# Designing a minibinder for a Bacillus tropicus cupin

The target is a cupin domain-containing protein from Bacillus tropicus.

Target sequence: MKINKGSFILINLKEKEYPYEVHESAEEMIIAFQGSFVLETEIESVIIPEGSMITIPKGVKHRFGNESNALILVAFG

Starting binder: HLQYIKGPSAYLSTLLLLKPYFERDVSKKVSKEDKKRVIELFNEAIKAVENNDKKSLLKSVRELKSVFKKLGSIAKDYEPVAKMILKVLKNQ

A model of the two together, with the target as the first chain:
Amino acid sequence: MKINKGSFILINLKEKEYPYEVHESAEEMIIAFQGSFVLETEIESVIIPEGSMITIPKGVKHRFGNESNALILVAFG
Amino acid sequence: HLQYIKGPSAYLSTLLLLKPYFERDVSKKVSKEDKKRVIELFNEAIKAVENNDKKSLLKSVRELKSVFKKLGSIAKDYEPVAKMILKVLKNQ
Repeated sequence: MKINKGSFILINLKEKEYPYEVHESAEEMIIAFQGSFVLETEIESVIIPEGSMITIPKGVKHRFGNESNALILVAFG
Repeated sequence: HLQYIKGPSAYLSTLLLLKPYFERDVSKKVSKEDKKRVIELFNEAIKAVENNDKKSLLKSVRELKSVFKKLGSIAKDYEPVAKMILKVLKNQ
């Protein structure tokens, strides 16, 4: 079994429709390394500027906004 | 209500994320010498970002990449992040 708490995922977000996701077992931390992305939850939409990090609590349904265009780094806590 | 932490740079935010993960997940699985070297390099890189010292940042991240490669599977997720930092730095 490959459960790795040190895993870092590099994603190049392009403008497209993204599905909602939720993670029940771990927080998700996301850094905008180049460019900005939009994070949408059921109640809000937040623009995450370059250089910033957002932490998504367990159980919070979220997706990337379709206008996102960024190189991001994702880690699970 | 979600809030983000505004970082002064993507480099600093990334280094401040990676260092504690290394300390928690990797440092106990490697030699005392390798642990010390990686922590020193993280601290040098962080200082370089804080001082706007591109040459020191390049040097310290190149050395981090080299050590992560040496450590192999234990640090497999860290080397690509170091490589990405170097690629972006060289294009500035």

All structures and binding effects described here are predicted by computation, not measured in a laboratory.

## Round 1

What happens when the binder's Ile5 goes to Leu, Tyr21 to Trp and Arg24 to Asp? Predicted binding is reduced, so the starting design remains the incumbent, the best so far. Leu5 keeps its backbone hydrogen bond to the target's Met53, and Trp21 extends to target Phe76 and Gly77. However, the short, acidic Asp24 loses arginine's hydrogen bond to the Gly77 backbone, a plausible cost.

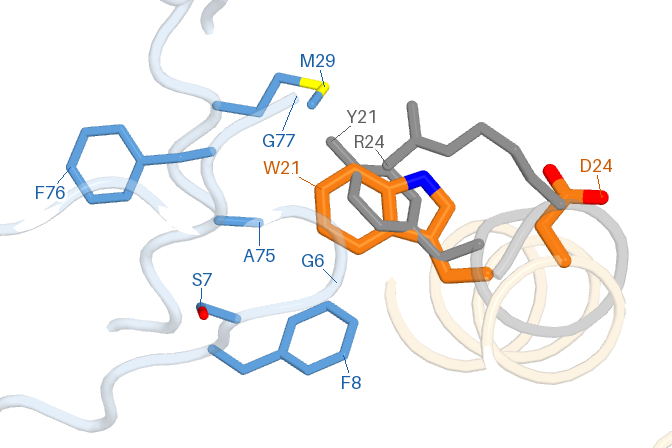
Tyr21 to Trp and Arg24 to Asp near target Phe8, Phe76 and Gly77, with old side chains gray, new ones orange and target residues blue. Each close-up shows one of several predicted models, with close polar atoms joined by dashes; the discussion ignores those that don't recur across predictions.

## Round 2

How do Gln3 to His and Tyr11 to Arg fare? Predicted binding is sharply reduced. Loop position 3 only grazes the target either way. In helix 1, Tyr11 rests against the target's Phe33, while Arg11 finds no stable partner, suggesting that a charged chain is a poor substitute for the ring.

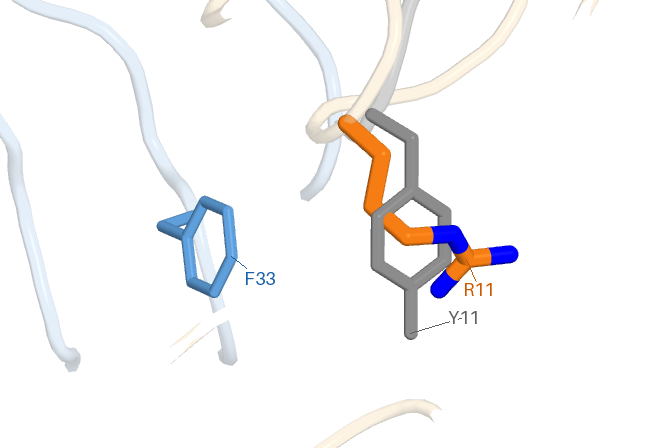
Tyr11 to Arg beside target Phe33.

## Round 3

Does helix 1 benefit from Ala10 to Ile and Thr14 to Val? No, predicted binding is reduced. Both greasier residues keep target Phe33, with Ile10 adding Gly51 and Val14 adding Ile31 and Leu73. Yet the binder's Tyr11 and Ser13 lose their contacts, perhaps displaced by the bulk at position 10.

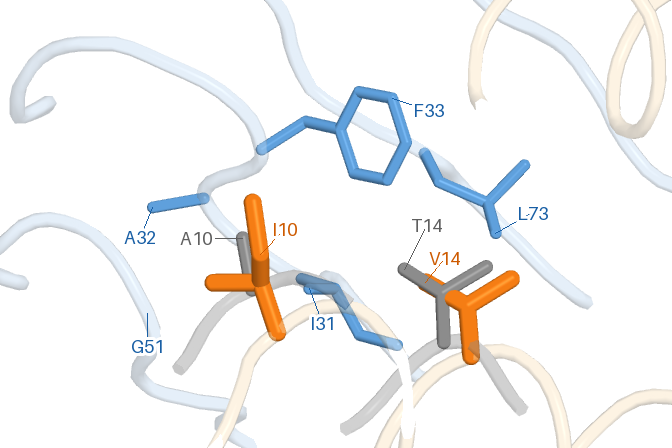
Ala10 to Ile and Thr14 to Val near target Ile31, Phe33 and Leu73.

## Round 4

What about Leu17 to Ile with Tyr21 to Phe? The pair reduces predicted binding. Phe21 keeps tyrosine's partners and adds the target's Phe76 and Gly77. Ile17 trades target Phe8 for Met53, and the binder's Thr14 slips off Phe33. This round cannot separate the two mutations' effects.

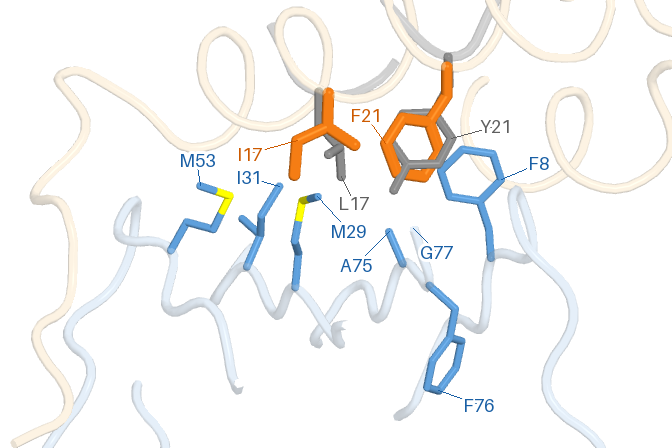
Tyr21 to Phe and Leu17 to Ile near target Phe8, Met53 and Phe76.

## Round 5

Where do Tyr21 to Leu, Met84 to Phe and Ile85 to Met lead? Predicted binding is greatly reduced. The binder shifts, and Leu21 holds only target Phe8, where the ring also covered Gly6, Met29 and Ala75. In helix 4, Phe84 loses target Leu10 and Met85 merely brushes Phe33. Shape seems to matter as well as hydrophobicity.

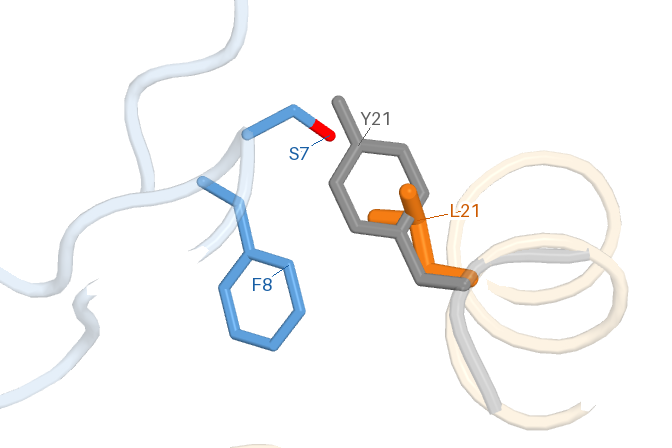
Tyr21 to Leu near target Ser7 and Phe8, with the old binder laid onto the new pose.

## Round 6

Can the binder take Tyr4 to Thr, Tyr21 to His and Asp77 to Lys? Predicted binding is heavily reduced. Tyr4, in the N-terminal loop, lies across target Val46, Ile48, Pro49, Ser52 and Ile54; the small threonine retains only Ile54. His21 keeps just target Phe8, and Lys77 moves there too, giving up a hydrogen bond to Ser7. Lost nonpolar coverage probably contributes.

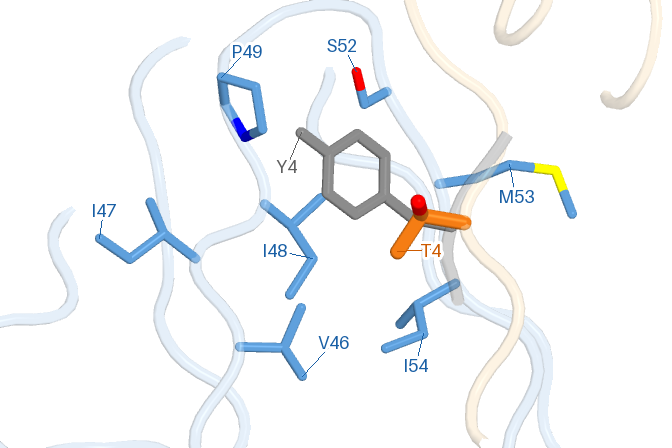
Tyr4 to Thr near target Val46, Ile48 and Ile54.

## Round 7

What follows from Leu2 to Gln, Ala10 to Ser and Ser13 to Val? Predicted binding is improved, and this design becomes the incumbent. Ser10 stays against target Phe33 and gains hydrogen bonds to the backbone of Ala32, Phe33 and Gly51. Val13 gives up serine's bond to Gly51 but offers target Ile31 a nonpolar neighbor. Together they may outweigh Gln2's lost packing against target Thr41, Ile54 and Pro57.

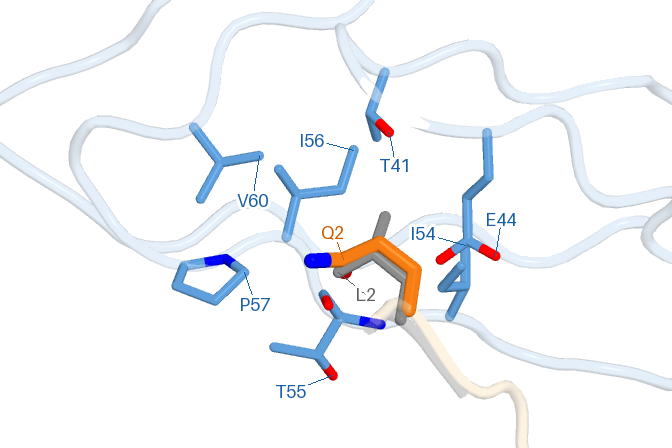
Leu2 to Gln near target Thr41, Ile54 and Pro57.

## Round 8

How does the new incumbent respond to Tyr4 to His and Met84 to Tyr? Its predicted binding is reduced, and both mutations are dropped. The smaller, more polar His4 has no lasting contact, and the loop loses its backbone hydrogen bonds to target Glu44, Gly51 and Met53, suggesting that Tyr4 anchors it. Tyr84 also lets go of target Phe33.

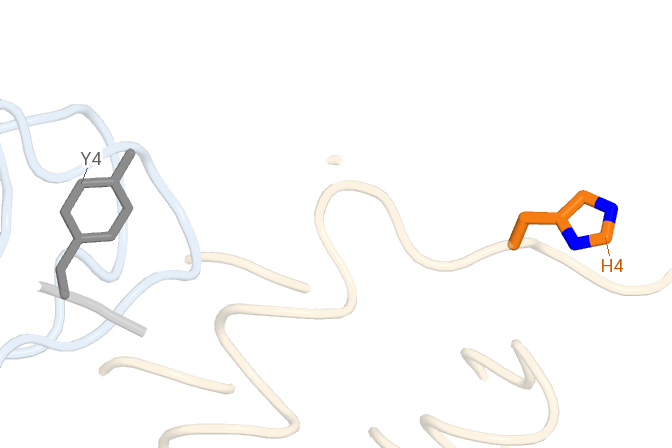
Tyr4 to His, with the old binder laid onto the new pose and no target residue close enough to draw.

## Round 9

What comes of Ile5 to Leu, Leu18 to Met and Tyr21 to Gln? Predicted binding is severely reduced, and the binder cannot be placed reliably. In the incumbent, Leu18 and Tyr21 both cover target Phe8. Polar glutamine may suit that surface poorly, but there are no dependable new contacts to check.

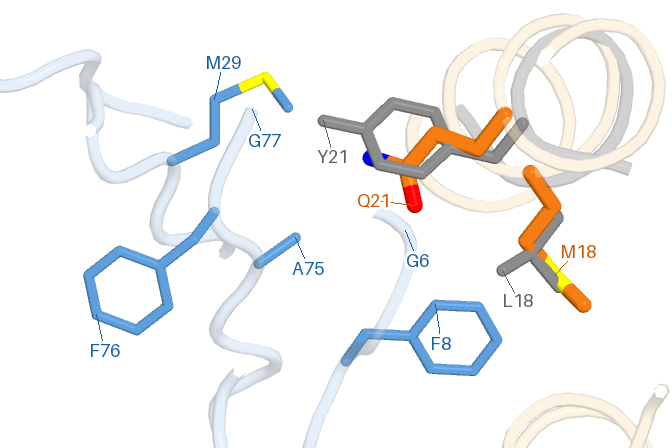
Tyr21 to Gln and Leu18 to Met near target Phe8 and Met29.

## Round 10

Are Gln2 to Arg, Tyr21 to Trp and Val88 to Leu tolerated? Predicted binding is greatly reduced, again without a trustworthy arrangement. Val88 sits against target Phe33 and Gln34 in the incumbent. All three replacements are larger, so crowding is possible, but the cause remains unclear.

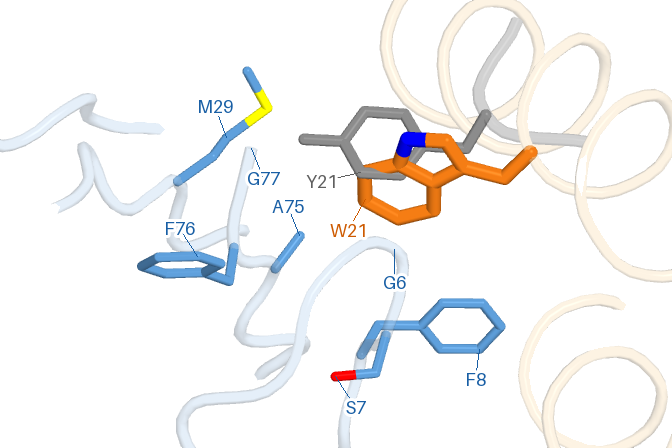
Tyr21 to Trp near target Phe8, Met29 and Ala75.

## Round 11

What do Gln2 to Leu and Tyr21 to Phe bring? They improve predicted binding, and both carry forward into a new incumbent. Leu2 recovers its packing against target Thr41, Ile54 and Pro57. Phe21, lacking the hydroxyl, spreads beyond target Gly6, Phe8 and Met29 to Ala75, Phe76 and Gly77. Either may help, and round 4's loss may owe more to Ile17.

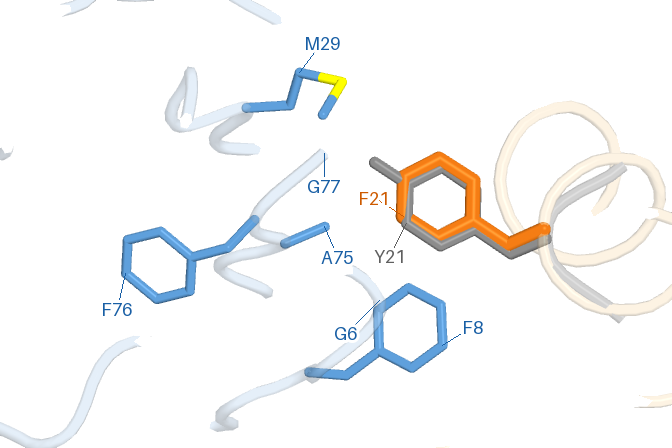
Tyr21 to Phe near target Phe8, Met29, Ala75 and Phe76.

## Round 12

What is the effect of Tyr4 to Ala and Leu17 to Val? Predicted binding is reduced, so the incumbent stays. Val17 keeps target Ile31 and adds Met29, but alanine's methyl only skims the patch from Val46 to Ile54 that tyrosine covered, the likelier cost.

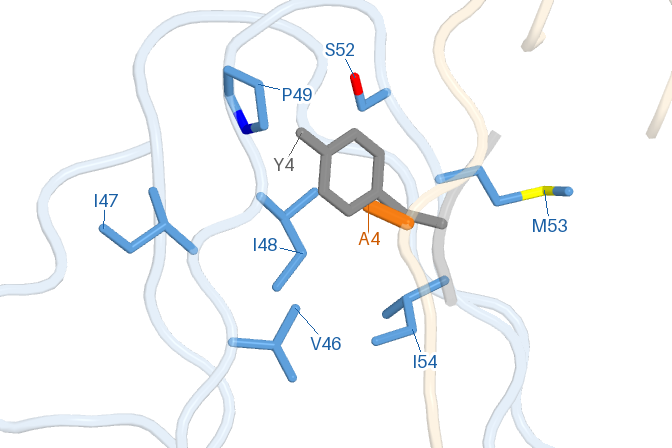
Tyr4 to Ala near target Val46, Ile48 and Ile54.

## Round 13

How about His1 to Ser, Tyr4 to Lys and Phe21 to Ser? Predicted binding is strongly reduced. Position 1 hardly engages either way. Lys4 exchanges the ring's packing for a hydrogen bond to the backbone of target Ile47, and Ser21 touches only Phe8. That bond appears to be poor compensation for two lost rings.

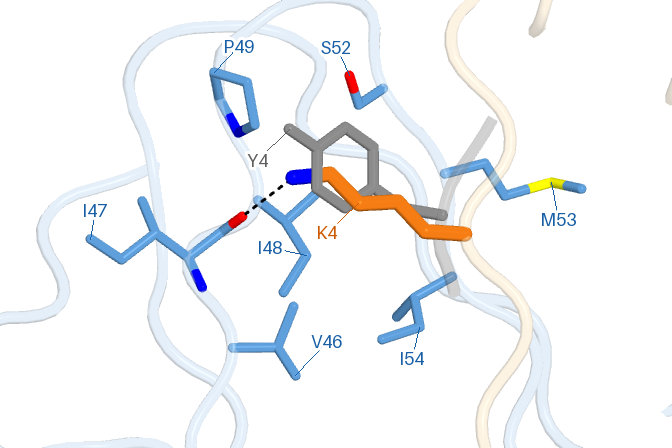
Tyr4 to Lys near target Ile47, Ile48 and Ile54.

## Round 14

Do Leu17 to Ile and Asp77 to Glu make a difference? Yes, predicted binding is sharply reduced. Ile17 keeps target Ile31 and adds Met53, while the longer Glu77 loses aspartate's hydrogen bond to the Phe8 backbone. Isoleucine's branching near the backbone may also suit a helix less well, though these small contact changes hardly explain so large a loss.

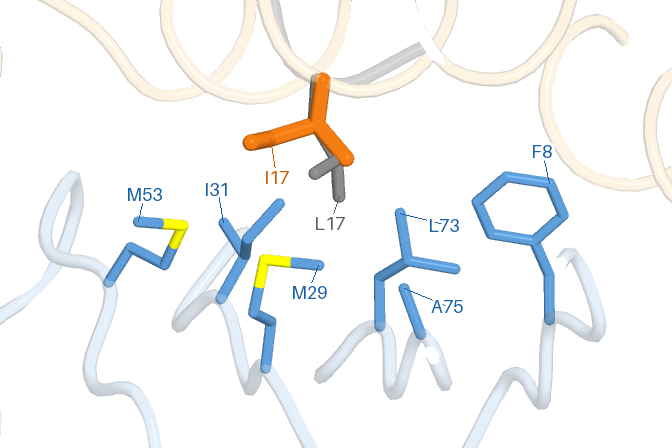
Leu17 to Ile near target Ile31 and Met53.

## Round 15

What results from Tyr4 to Glu, Lys6 to His and Asp77 to Ser? Predicted binding is markedly reduced. Glu4 retains only target Val46 and Ile54, bringing charge to a largely nonpolar patch. His6 bonds to target Ser52 instead of the Glu50 backbone, and Ser77 loses the bond to Phe8. Each could contribute.

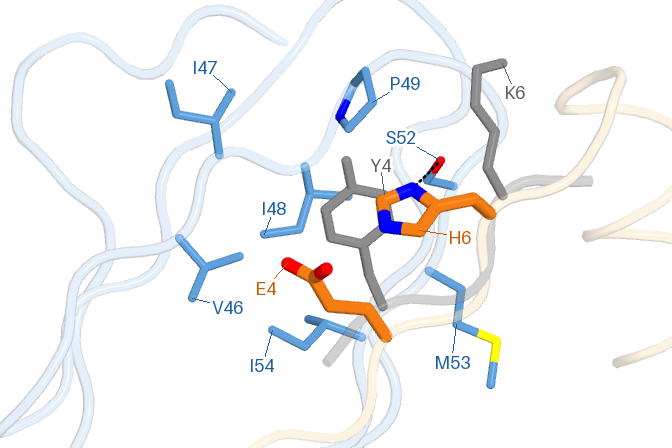
Tyr4 to Glu and Lys6 to His near target Val46, Ser52 and Ile54.

## Round 16

What happens with Gln3 to Tyr, Tyr78 to Ile and Val81 to Met? Predicted binding is greatly reduced, with no reliable placement of the binder. In the incumbent, Tyr78 meets target Phe8 and Val81 meets Leu73. Reshaping this face of helix 4 may spoil the fit, though that is conjecture.

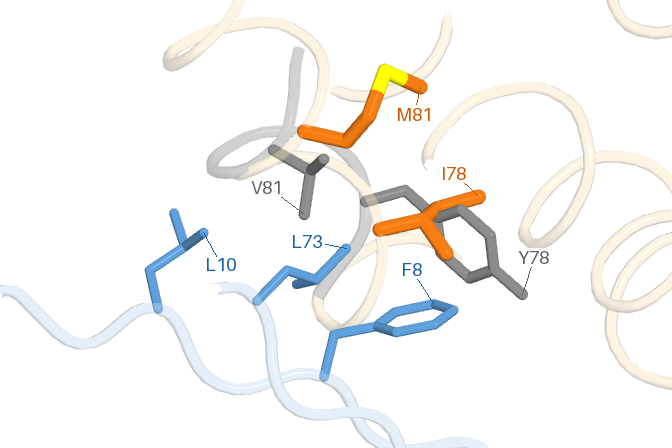
Val81 to Met and Tyr78 to Ile near target Phe8, Leu10 and Leu73, with the variant laid onto the earlier design's pose.

## What the target wants

The best design is the incumbent from round 11. It carries Ala10 to Ser, Ser13 to Val and Tyr21 to Phe, and its predicted binding is greatly improved over the start.

Final binder: HLQYIKGPSSYLVTLLLLKPFFERDVSKKVSKEDKKRVIELFNEAIKAVENNDKKSLLKSVRELKSVFKKLGSIAKDYEPVAKMILKVLKNQ

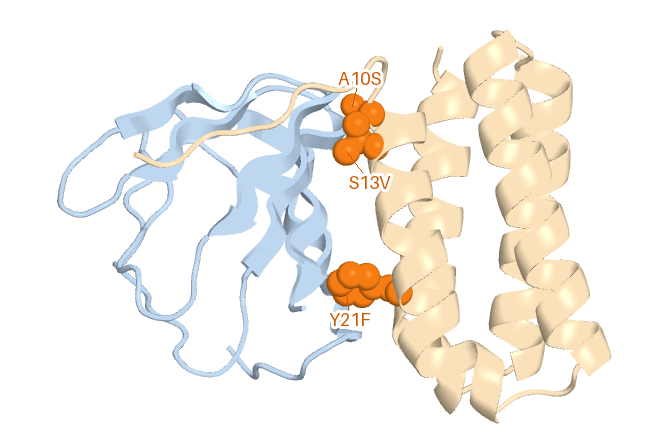
The whole final complex, with the target pale blue, the binder pale orange and side chains that differ from the start as orange spheres.

In the binder's loop, the predictions favor nonpolar Leu2 and aromatic Tyr4 around target Ile54, with Ile5 and Gly7 pairing backbone to backbone with target Met53 and Gly51.

In helix 1, they favor a small hydrogen-bonding Ser10, Tyr11 against target Phe33, nonpolar Val13 and Leu17 against Ile31, and Phe21 over Phe8 and Met29. Arg24 and helix 4's Asp77 bond to the target backbone, while Tyr78, Val81, Met84, Ile85 and Val88 cover the largely hydrophobic surface from target Phe8 to Phe33.

They disfavor smaller or charged residues at binder position 4, small or strongly polar ones at 21, isoleucine or valine at 17, and replacing Asp77. Since every round combines mutations, these preferences are inferences, best supported where a pattern repeats.